Mutations in a minibinder against a Mycolicibacterium Clp R domain

The binder covered a stretch of helical surface and an adjoining loop on a Clp R domain-containing protein from Mycolicibacterium. The helices offered alanines, leucines and scattered polar side chains, while the loop was rich in proline, isoleucine and arginine. The binder was a 63-residue chain of three helices and a short tail. All structures here were modelled, so every effect on binding is a prediction and none is a measurement.

Target sequence: MIAGAPIPEGDLSAARTAQALASLNKPAKQALSAAHSAAYRYGSDFLGSAHLLVGLLADPAHPVTAALDERDSGSLVVTQLYESRYGAQTRTPPRIIHLPYSIHARAIVINAACHARAQATSVRRVHLWWATTRATGSIAARLLAELGQLEFLRDQLLPVVGAPASPTAPS

Starting binder: SIEEIIEELEEEYEEMLKIYEETGDEEAFQEFFEKMFDVIIELIEYALKNKKSPKFLKRMFRF

In silico complex, binder last:
């Protein structure tokens, strides 16, 4: 259960998710594409928050990814931790082409879109990161917390600002 | 139509799965998902522009 964030119900949740996905800029689309690919490689019946995290980590040049790499908590480390908890990748991907989103994955994309809209921008990877670190109870937040990185990301690198911290926020 | 394009993607995915299971080619698999996701996003944009219902969106895109 995601505490504190509004969680749209039923058909409205589908509409809000669709609107969020339609508002992604190109790098954020690439992160979501990588998340779907990860879900398929793990043989998952759904796109979950951990798959979003893997997708966000796919570009080593993104400032958040680089910061985690410097803290020995980059893509490989996160992936190894995920696999140790939830199983290794398989070669038997699901047959459907677009997986349903878990409750947390849906909340992440919707909340990222709300954050981006408040900044009058498209949905960027930084908004997805912002929402991921605030997805209380999600597998993604748990993995980051187990690595000791959740509070750093949430409170220092991606804070909730009373006004946007910088109009030059990374994509 | 949206349904026809999704059916075509499903056929392409079935073929990509056979190739992936035979070769283990991770790069080709990832490139397919980049293409597929771009198409899915375009279909979502089209559905929103044409004011498709939330129920249609949930059914068609599996939200």
């Amino acid at each position: 259960m995601i505490a504190g964030a509004p969680i749209p119900e039923g058909d409205l949740s589908a509409a809000r998710t669709a609107q969020a996905l339609a508002s992604l800029n190109k790098p954020a689309k690439q992160a979501l594409s990588a998340a779907h690919s990860a879900a398929y490689r793990y043989g998952s019946d759904f796109l979950g928050s951990a798959h979003l995290l893997v997708g966000l980590l796919a570009d080593p040049a993104h400032p958040v990814t680089a910061a985690l790499d410097e803290r020995d908590s980059g893509s490989l480390v996160v992936t190894q931790l995920y696999e140790s908890r939830y199983g290794a990748q398989t070669r038997t991907p699901p047959r459907i082409i677009h997986l349903p989103y878990s409750i947390h994955a849906r909340a992440i994309v919707i909340n990222a879109a709300c954050h981006a809209r408040a900044q009058a921008t498209s949905v960027r990877r930084v908004h997805l990161w912002w929402a991921t670190t605030r997805a209380t109870g999600s597998i993604a937040a748990r993995l980051l917390a187990e690595l000791g990185q959740l509070e750093f990301l949430r409170d220092q690198l991606l804070p909730v600002v009373g006004a946007p911290a910088s109009p030059t926020a990374p994509s | 139509s949206i349904e026809e394009i999704i059916e075509e993607l499903e056929e392409e995915y079935e073929e990509m799965l056979k190739i992936y299971e035979e070769t283990g080619d991770e790069e080709a698999f990832q490139e397919f998902f980049e293409k597929m996701f771009d198409v899915i996003i375009e279909l979502i944009e089209y559905a929103l522009k044409n004011k498709k219902s939330p129920k249609f969106l949930k059914r068609m895109f599996r939200f």

Each candidate was made from the running best, initially the starting binder, and compared with it. Mutations always refer to the binder.

1. Y20W changed a tyrosine on the first helix that rested against Pro93 in the target loop. Scored against the running best, the variant was predicted to bind better, and it was carried forward. Trp20 kept the Pro93 contact, and its broader ring probably covered the proline more fully. Elsewhere, binder Glu21 and Glu26 formed salt bridges with target Arg95 and Arg41, respectively, and binder Met36 reached target His36, so the gain may have been partly indirect.

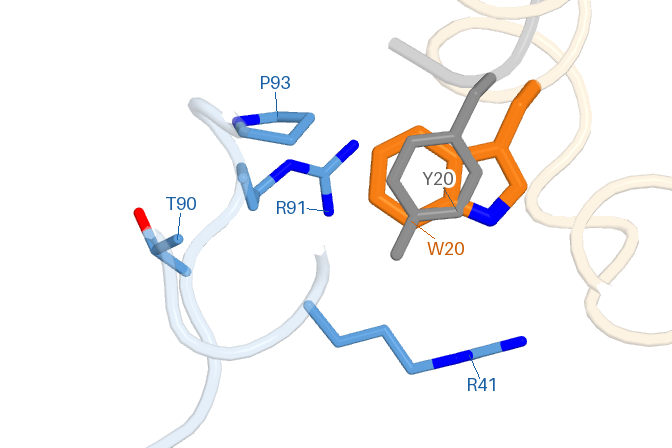
Y20W beside target Arg41, Thr90, Arg91 and Pro93, with the old side chain gray, the new one orange and the target's residues blue. These views use one predicted model apiece and draw its polar contacts as dashes; the text follows the consensus of the predictions, so the two can differ.

2. E26F replaced the second-helix glutamate that paired with target Arg41. In the model, the mutation was likely detrimental to binding. Phe26 lay against target Tyr40 and Arg41, but the salt bridge was gone, and binder Phe29 lost touch with target Ser37 and Arg41. The new ring apparently did not repay the lost charge pair and the disturbance to its neighbour.

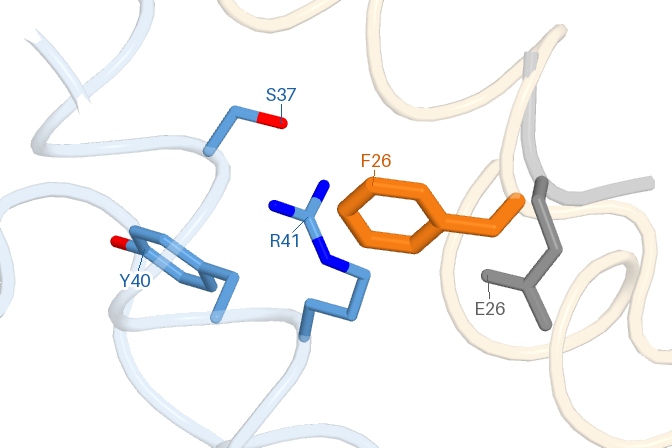
E26F near target Ser37, Tyr40 and Arg41, with the old binder superimposed on the new pose.

3. K58R altered a third-helix lysine that leaned on target Ala14. The binder ended up with about the same predicted affinity, and the mutation was not kept. Arg58 retained Ala14, reached target Gly10 and made a salt bridge with target Asp11. Charge pairs near water often gain little over the hydration they replace, which may explain the lack of effect.

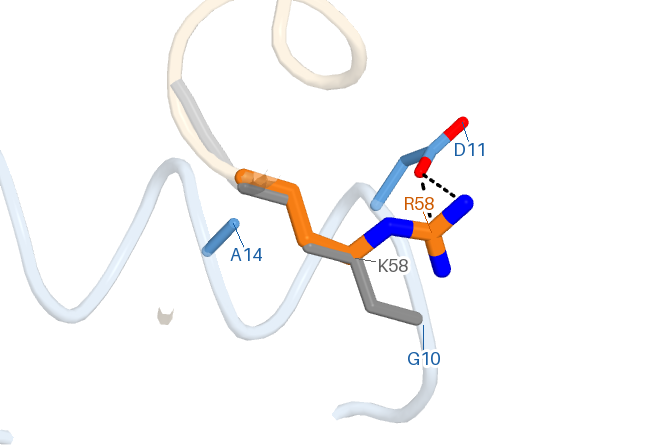
K58R with target Gly10, Asp11 and Ala14.

4. F29T exchanged a second-helix phenylalanine that lay across target Ser37, Tyr40 and Arg41. Its computed binding was judged worse than that of the running best. Thr29 made no lasting contact with the target. Binder Tyr13 picked up target Ile96, but binder Glu14, Leu17 and Glu21 all let go of target Arg95. Threonine was probably too short to span the gap, and the ring may also have helped position the first helix against the loop.

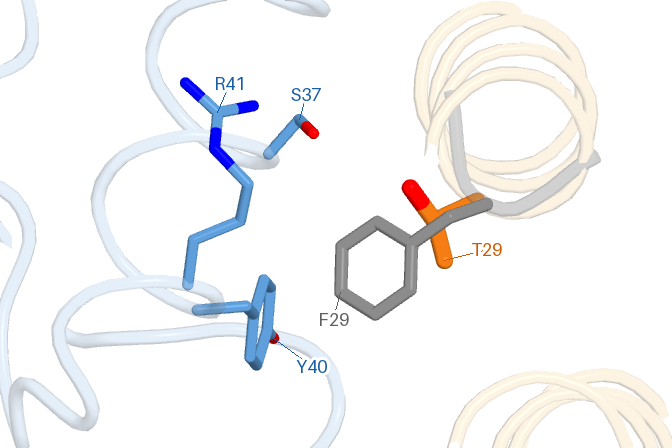
F29T with target Ser37, Tyr40 and Arg41.

5. E14I+F33Y changed a first-helix glutamate paired with target Arg95 and a second-helix phenylalanine resting on target Ser37 and Tyr40. The pair was predicted to be neutral for binding and was not kept. Ile14 only grazed Arg95, and binder Glu21 also lost its salt bridge to that arginine. Tyr33 lay against target Ser33, His36, Tyr40 and Ile97, hydrogen bonding to His36 and the Ile97 backbone. Gains and losses may have cancelled, or both mutations may have mattered little.

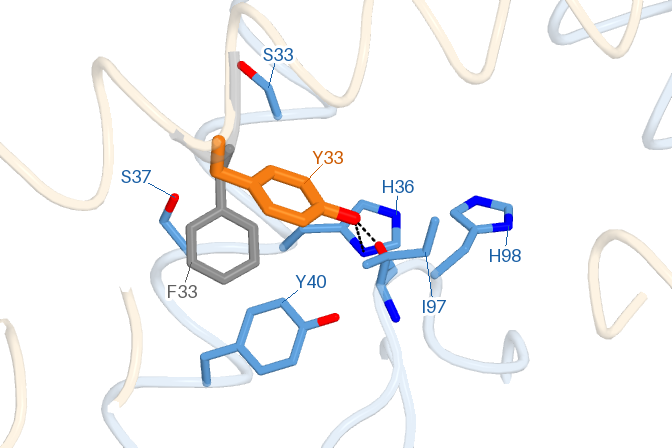
F33Y among target Ser33, His36, Ser37, Tyr40, Ile97 and His98.

6. E21K+F29M reversed the charge of a glutamate that held target Arg95 by a salt bridge and target Arg91 by a backbone hydrogen bond, and replaced the ring on target Ser37, Tyr40 and Arg41. The binder came out with weaker predicted binding. Lys21 scarcely reached Arg91, and Met29, like threonine before it, found no stable partner. A positive charge among arginines and the missing ring were both plausible causes, and this candidate could not separate them.

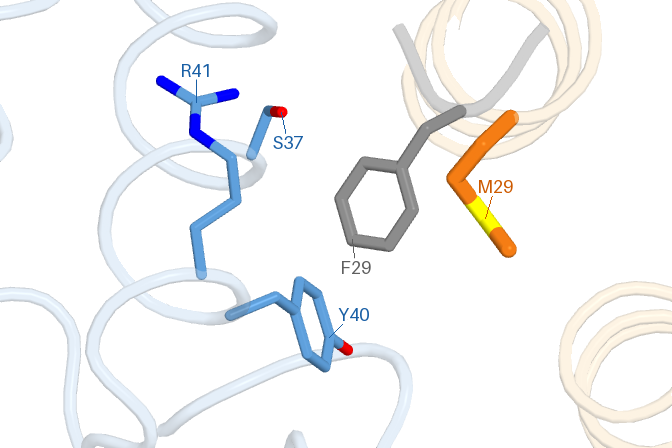
F29M with target Ser37, Tyr40 and Arg41.

7. E14F+M36L replaced the glutamate at position 14, paired with target Arg95, and a second-helix methionine touching target His36 and Ile97. Against the running best, modelled binding was judged worse. Phe14 lay against Arg95 without the charge pair, while Leu36 kept Ile97 but lost His36. Binder Leu17 also parted from Arg95. Either a bulky ring at the loop or the shorter reach of leucine could have been responsible.

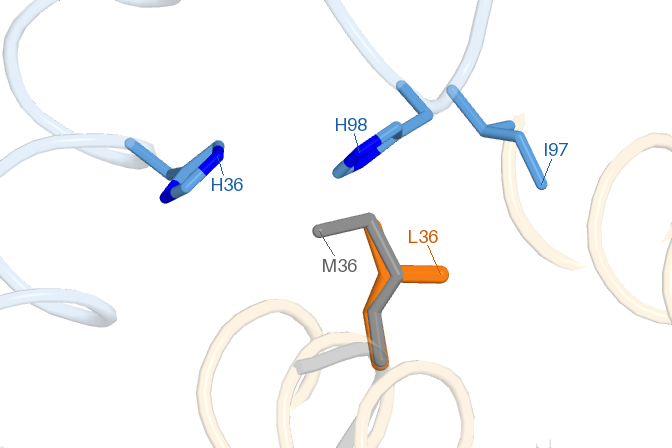
M36L with target His36, Ile97 and His98.

8. Y13F+E21P altered two first-helix residues. Binder Tyr13 had nestled among target Tyr40, Pro94, Arg95 and Ile97, hydrogen bonding to the Pro94 backbone, and binder Glu21 had engaged target Arg91 and Arg95. The combination was expected to harm binding. Phe13 kept most of the packing but lost Pro94 and the hydrogen bond, and Pro21 hardly met Arg91. The missing hydroxyl, the lost salt bridge and proline's tendency to distort helices were all possible reasons.

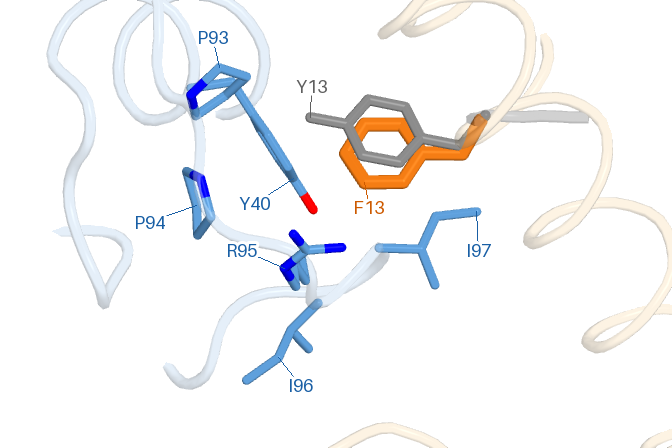
Y13F with target Tyr40 and the loop from Pro93 to Ile97.

9. F37S+I44W changed two second-helix residues. Binder Phe37 had sat among target Leu24, Lys29, Leu32, Ser33 and His36, and binder Ile44 on target Ala18 and Leu21. The binder ended up far worse in predicted binding. It could not be placed reliably on the target, so no new contacts could be read. Emptying one hydrophobic site while crowding another was a plausible cause.

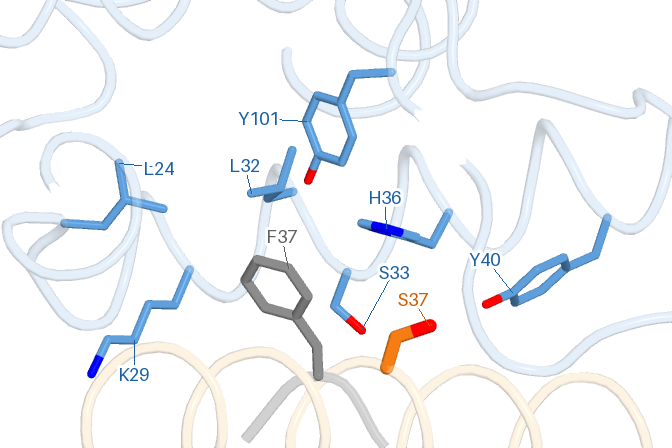
F37S in an uncertain pose, with target Leu24, Lys29, Leu32, Ser33 and His36.

10. F37S alone replaced the ring enclosed by target Leu24, Lys29, Leu32, Ser33 and His36. Its computed binding was judged far worse than that of the running best. Ser37 touched only target Ser33, and although binder Ile41 reached target Lys29, contacts with Arg95 and His98 in the target loop were lost. This mutation was thus enough for a large loss without I44W, probably because a small polar side chain left the pocket unfilled.

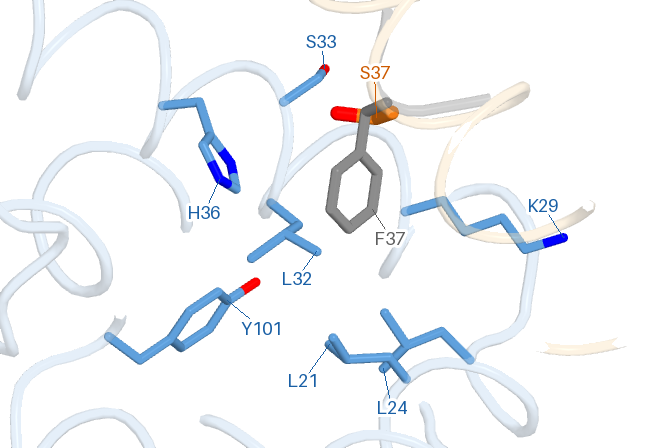
F37S with target Leu21, Leu24, Lys29, Leu32, Ser33 and His36.

11. E14P+F63Q replaced a glutamate paired with target Arg95 and the binder's terminal phenylalanine. That ring had lain among target Ala14, Thr17, Ala18, Leu21, His98 and Tyr101, with a backbone hydrogen bond to target Arg106. The pair was predicted to be highly detrimental. Pro14 had no persistent contact, and Gln63 merely brushed Arg106. Binder Phe61 moved onto Thr17, Ala18 and Leu21, while binder Trp20 left target Pro93. Both a proline within the first helix and a polar replacement for the terminal ring probably carried a cost, in unknown shares.

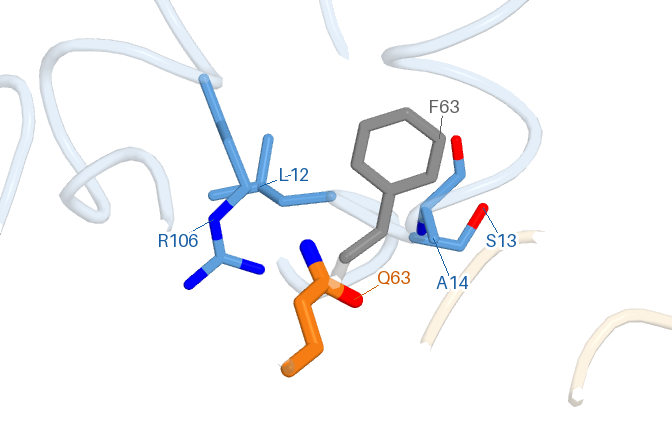
F63Q near target Leu12, Ser13, Ala14 and Arg106, with the old binder superimposed on the new pose.

12. L48F enlarged a second-helix leucine that rested on target Ala18 and Gln19. The binder was left with poorer predicted binding. Phe48 touched the same residues, but binder Ile40 lost target His98 and binder Glu45 lost target Ala22, while binder Ile41 gained target Lys29. The ring may have been too bulky for this shallow surface and nudged the helix out of place.

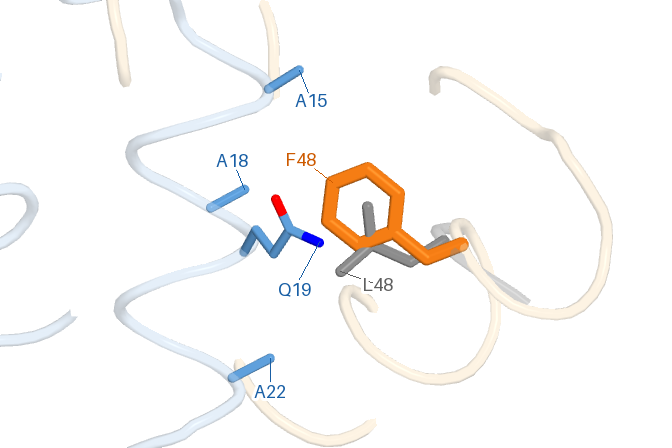
L48F with target Ala15, Ala18, Gln19 and Ala22.

13. Y13P+F63E replaced the tyrosine between target Tyr40 and the loop, together with the terminal ring lying by target Ala14, Thr17, Ala18 and Leu21. Modelled binding was judged far worse than for the running best, and the binder shifted on the target. Pro13 held no regular contact, Glu63 only skimmed target Asp11 and Arg106, and the salt bridges to target Arg95 disappeared. Losing aromatic packing at separate sites, with a proline added to a helix, probably unseated the binder, though neither mutation was tested alone.

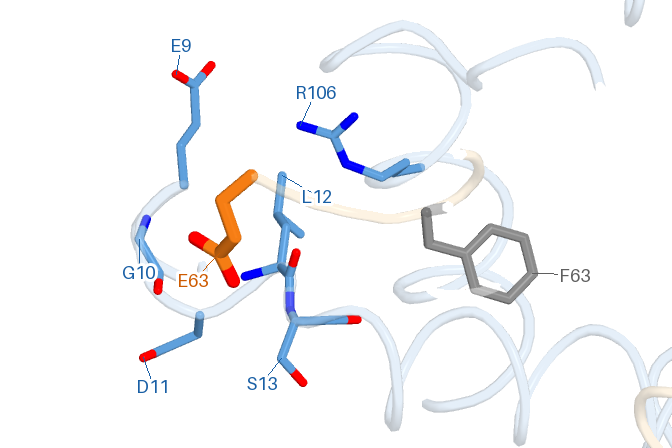
F63E near target Glu9, Asp11, Ser13 and Arg106, with the old binder superimposed on the new pose.

14. W20M replaced the tryptophan resting on target Pro93. The mutation was expected to weaken binding. Met20 did not settle on the target, binder Glu21 lost its salt bridge to target Arg95, and binder Phe29 lost target Ser37 and Arg41. Since tyrosine and tryptophan both held Pro93, the site seemed to prefer a flat aromatic face to a flexible chain.

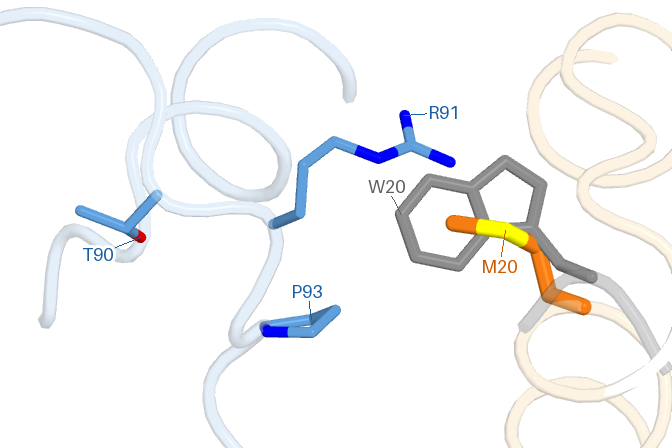
W20M with target Thr90, Arg91 and Pro93.

15. F37E+F61N put a charge in place of the ring held by target Leu24, Lys29, Leu32, Ser33 and His36, and changed a third-helix residue that made a backbone hydrogen bond with target His98. The binder ended up with far weaker predicted binding and no dependable placement. Burying a carboxylate beside leucines would be costly, in keeping with the serine result at position 37. The effect of F61N remained unknown.

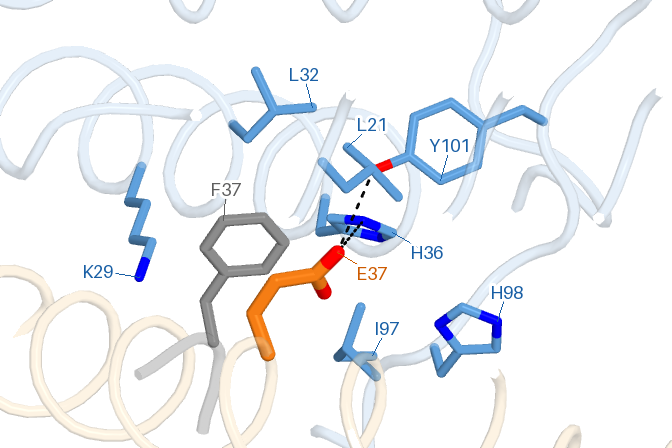
F37E in an uncertain pose, with target Leu21, Lys29, Leu32, His36 and His98.

16. F33I+I41V trimmed two second-helix residues, the phenylalanine on target Ser37 and Tyr40 and an isoleucine on target Leu21. The variant's computed binding was judged better, and it became the running best. Ile33 kept Ser37 and Tyr40 and added target His36, while Val41 touched target Lys29 instead of Leu21. Binder Tyr13 gained target Ile96 and binder Phe29 gained target Pro93, though Phe29 lost Ser37 and binder Met36 lost target His36. Smaller side chains may have let the helix seat more snugly, but the credit belonged to the pair.

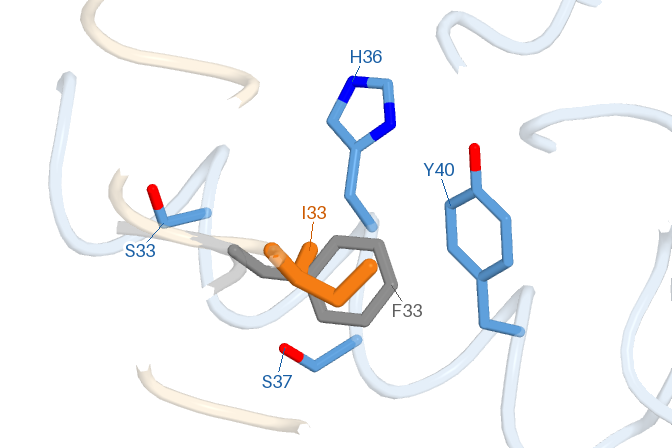
F33I with target Ser33, His36, Ser37 and Tyr40.

17. I44L+M60Y changed the isoleucine on target Ala18 and Leu21 and a third-helix methionine that had no consistent target contact. Relative to the new running best, the pair was predicted to be strongly detrimental. Leu44 kept the same partners, and Tyr60 made a backbone hydrogen bond with target His98. However, binder Leu48 and Leu57 lost Ala18, and binder Arg62 lost target Ile96. Altered packing between the binder's helices was possible, but the contacts did not explain so large a drop.

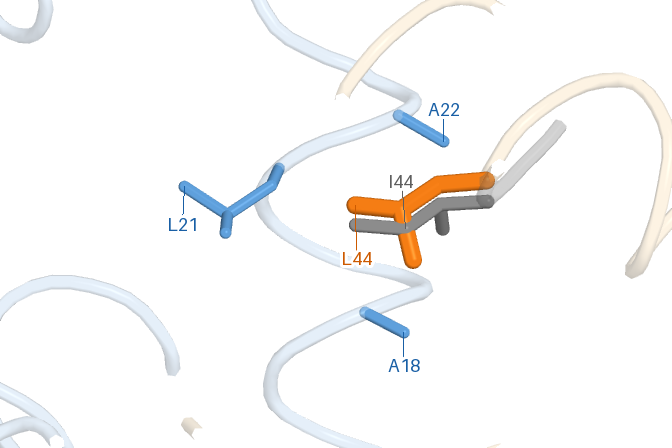
I44L with target Ala18, Leu21 and Ala22.

18. F37W enlarged the ring that sat among target Leu24, Lys29, Leu32, Ser33 and His36. The binder finished far worse in predicted binding. Trp37 kept Leu32, Ser33 and His36 but traded Leu24 and Lys29 for target Leu21 and His98, and binder Leu17 lost target Arg95. The larger ring apparently could not adopt phenylalanine's position. Together with the serine and glutamate variants, this suggested a pocket selective for shape as well as hydrophobicity.

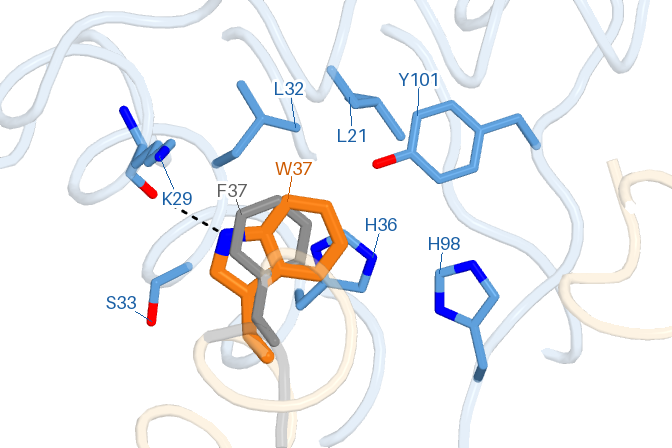
F37W with target Leu21, Lys29, Leu32, Ser33, His36 and His98.

The overall best was candidate 16, carrying Y20W+F33I+I41V. It was predicted to bind far better than the starting binder, and its interface was modelled with confidence.

Final binder: SIEEIIEELEEEYEEMLKIWEETGDEEAFQEFIEKMFDVIVELIEYALKNKKSPKFLKRMFRF

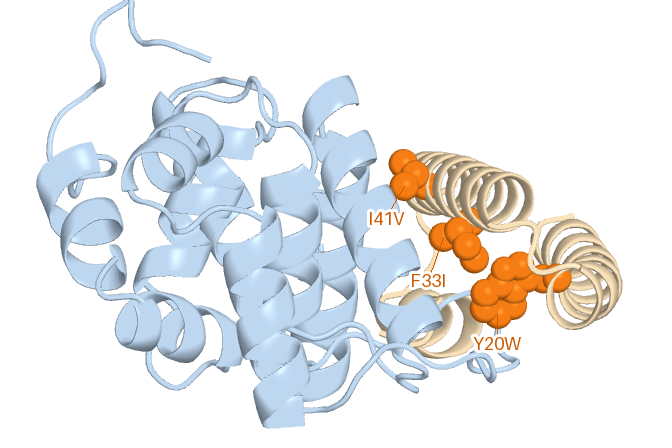
The whole final complex, with the target pale blue, the binder pale orange and the side chains that differ from the start as orange spheres.

For this target, the predictions favoured a few well-fitted aromatic side chains. The clearest need was phenylalanine at binder position 37, in the pocket by target Leu24, Leu32 and His36. They also favoured tryptophan at 20 over target Pro93 and phenylalanine at 29 against target Tyr40. Binder Tyr13 at the loop and binder Phe63 by target Ala18 and Leu21 looked worth keeping, although both were changed only in pairs.

Between these anchors, the predictions favoured compact aliphatic residues on the binder: Ile33 with Val41, Leu48 and, less certainly, Ile44. Glutamate at 26 suited target Arg41, whereas lysine and arginine served equally at 58, and the salt bridges to target Arg95 could be lost in one candidate without a net cost. The changes to avoid were polar or oversized residues at 37, nonaromatic residues at 20 and 29, phenylalanine at 26 or 48 and, on the evidence of paired mutations, a polar residue at 63, proline in the first helix and the I44L+M60Y combination.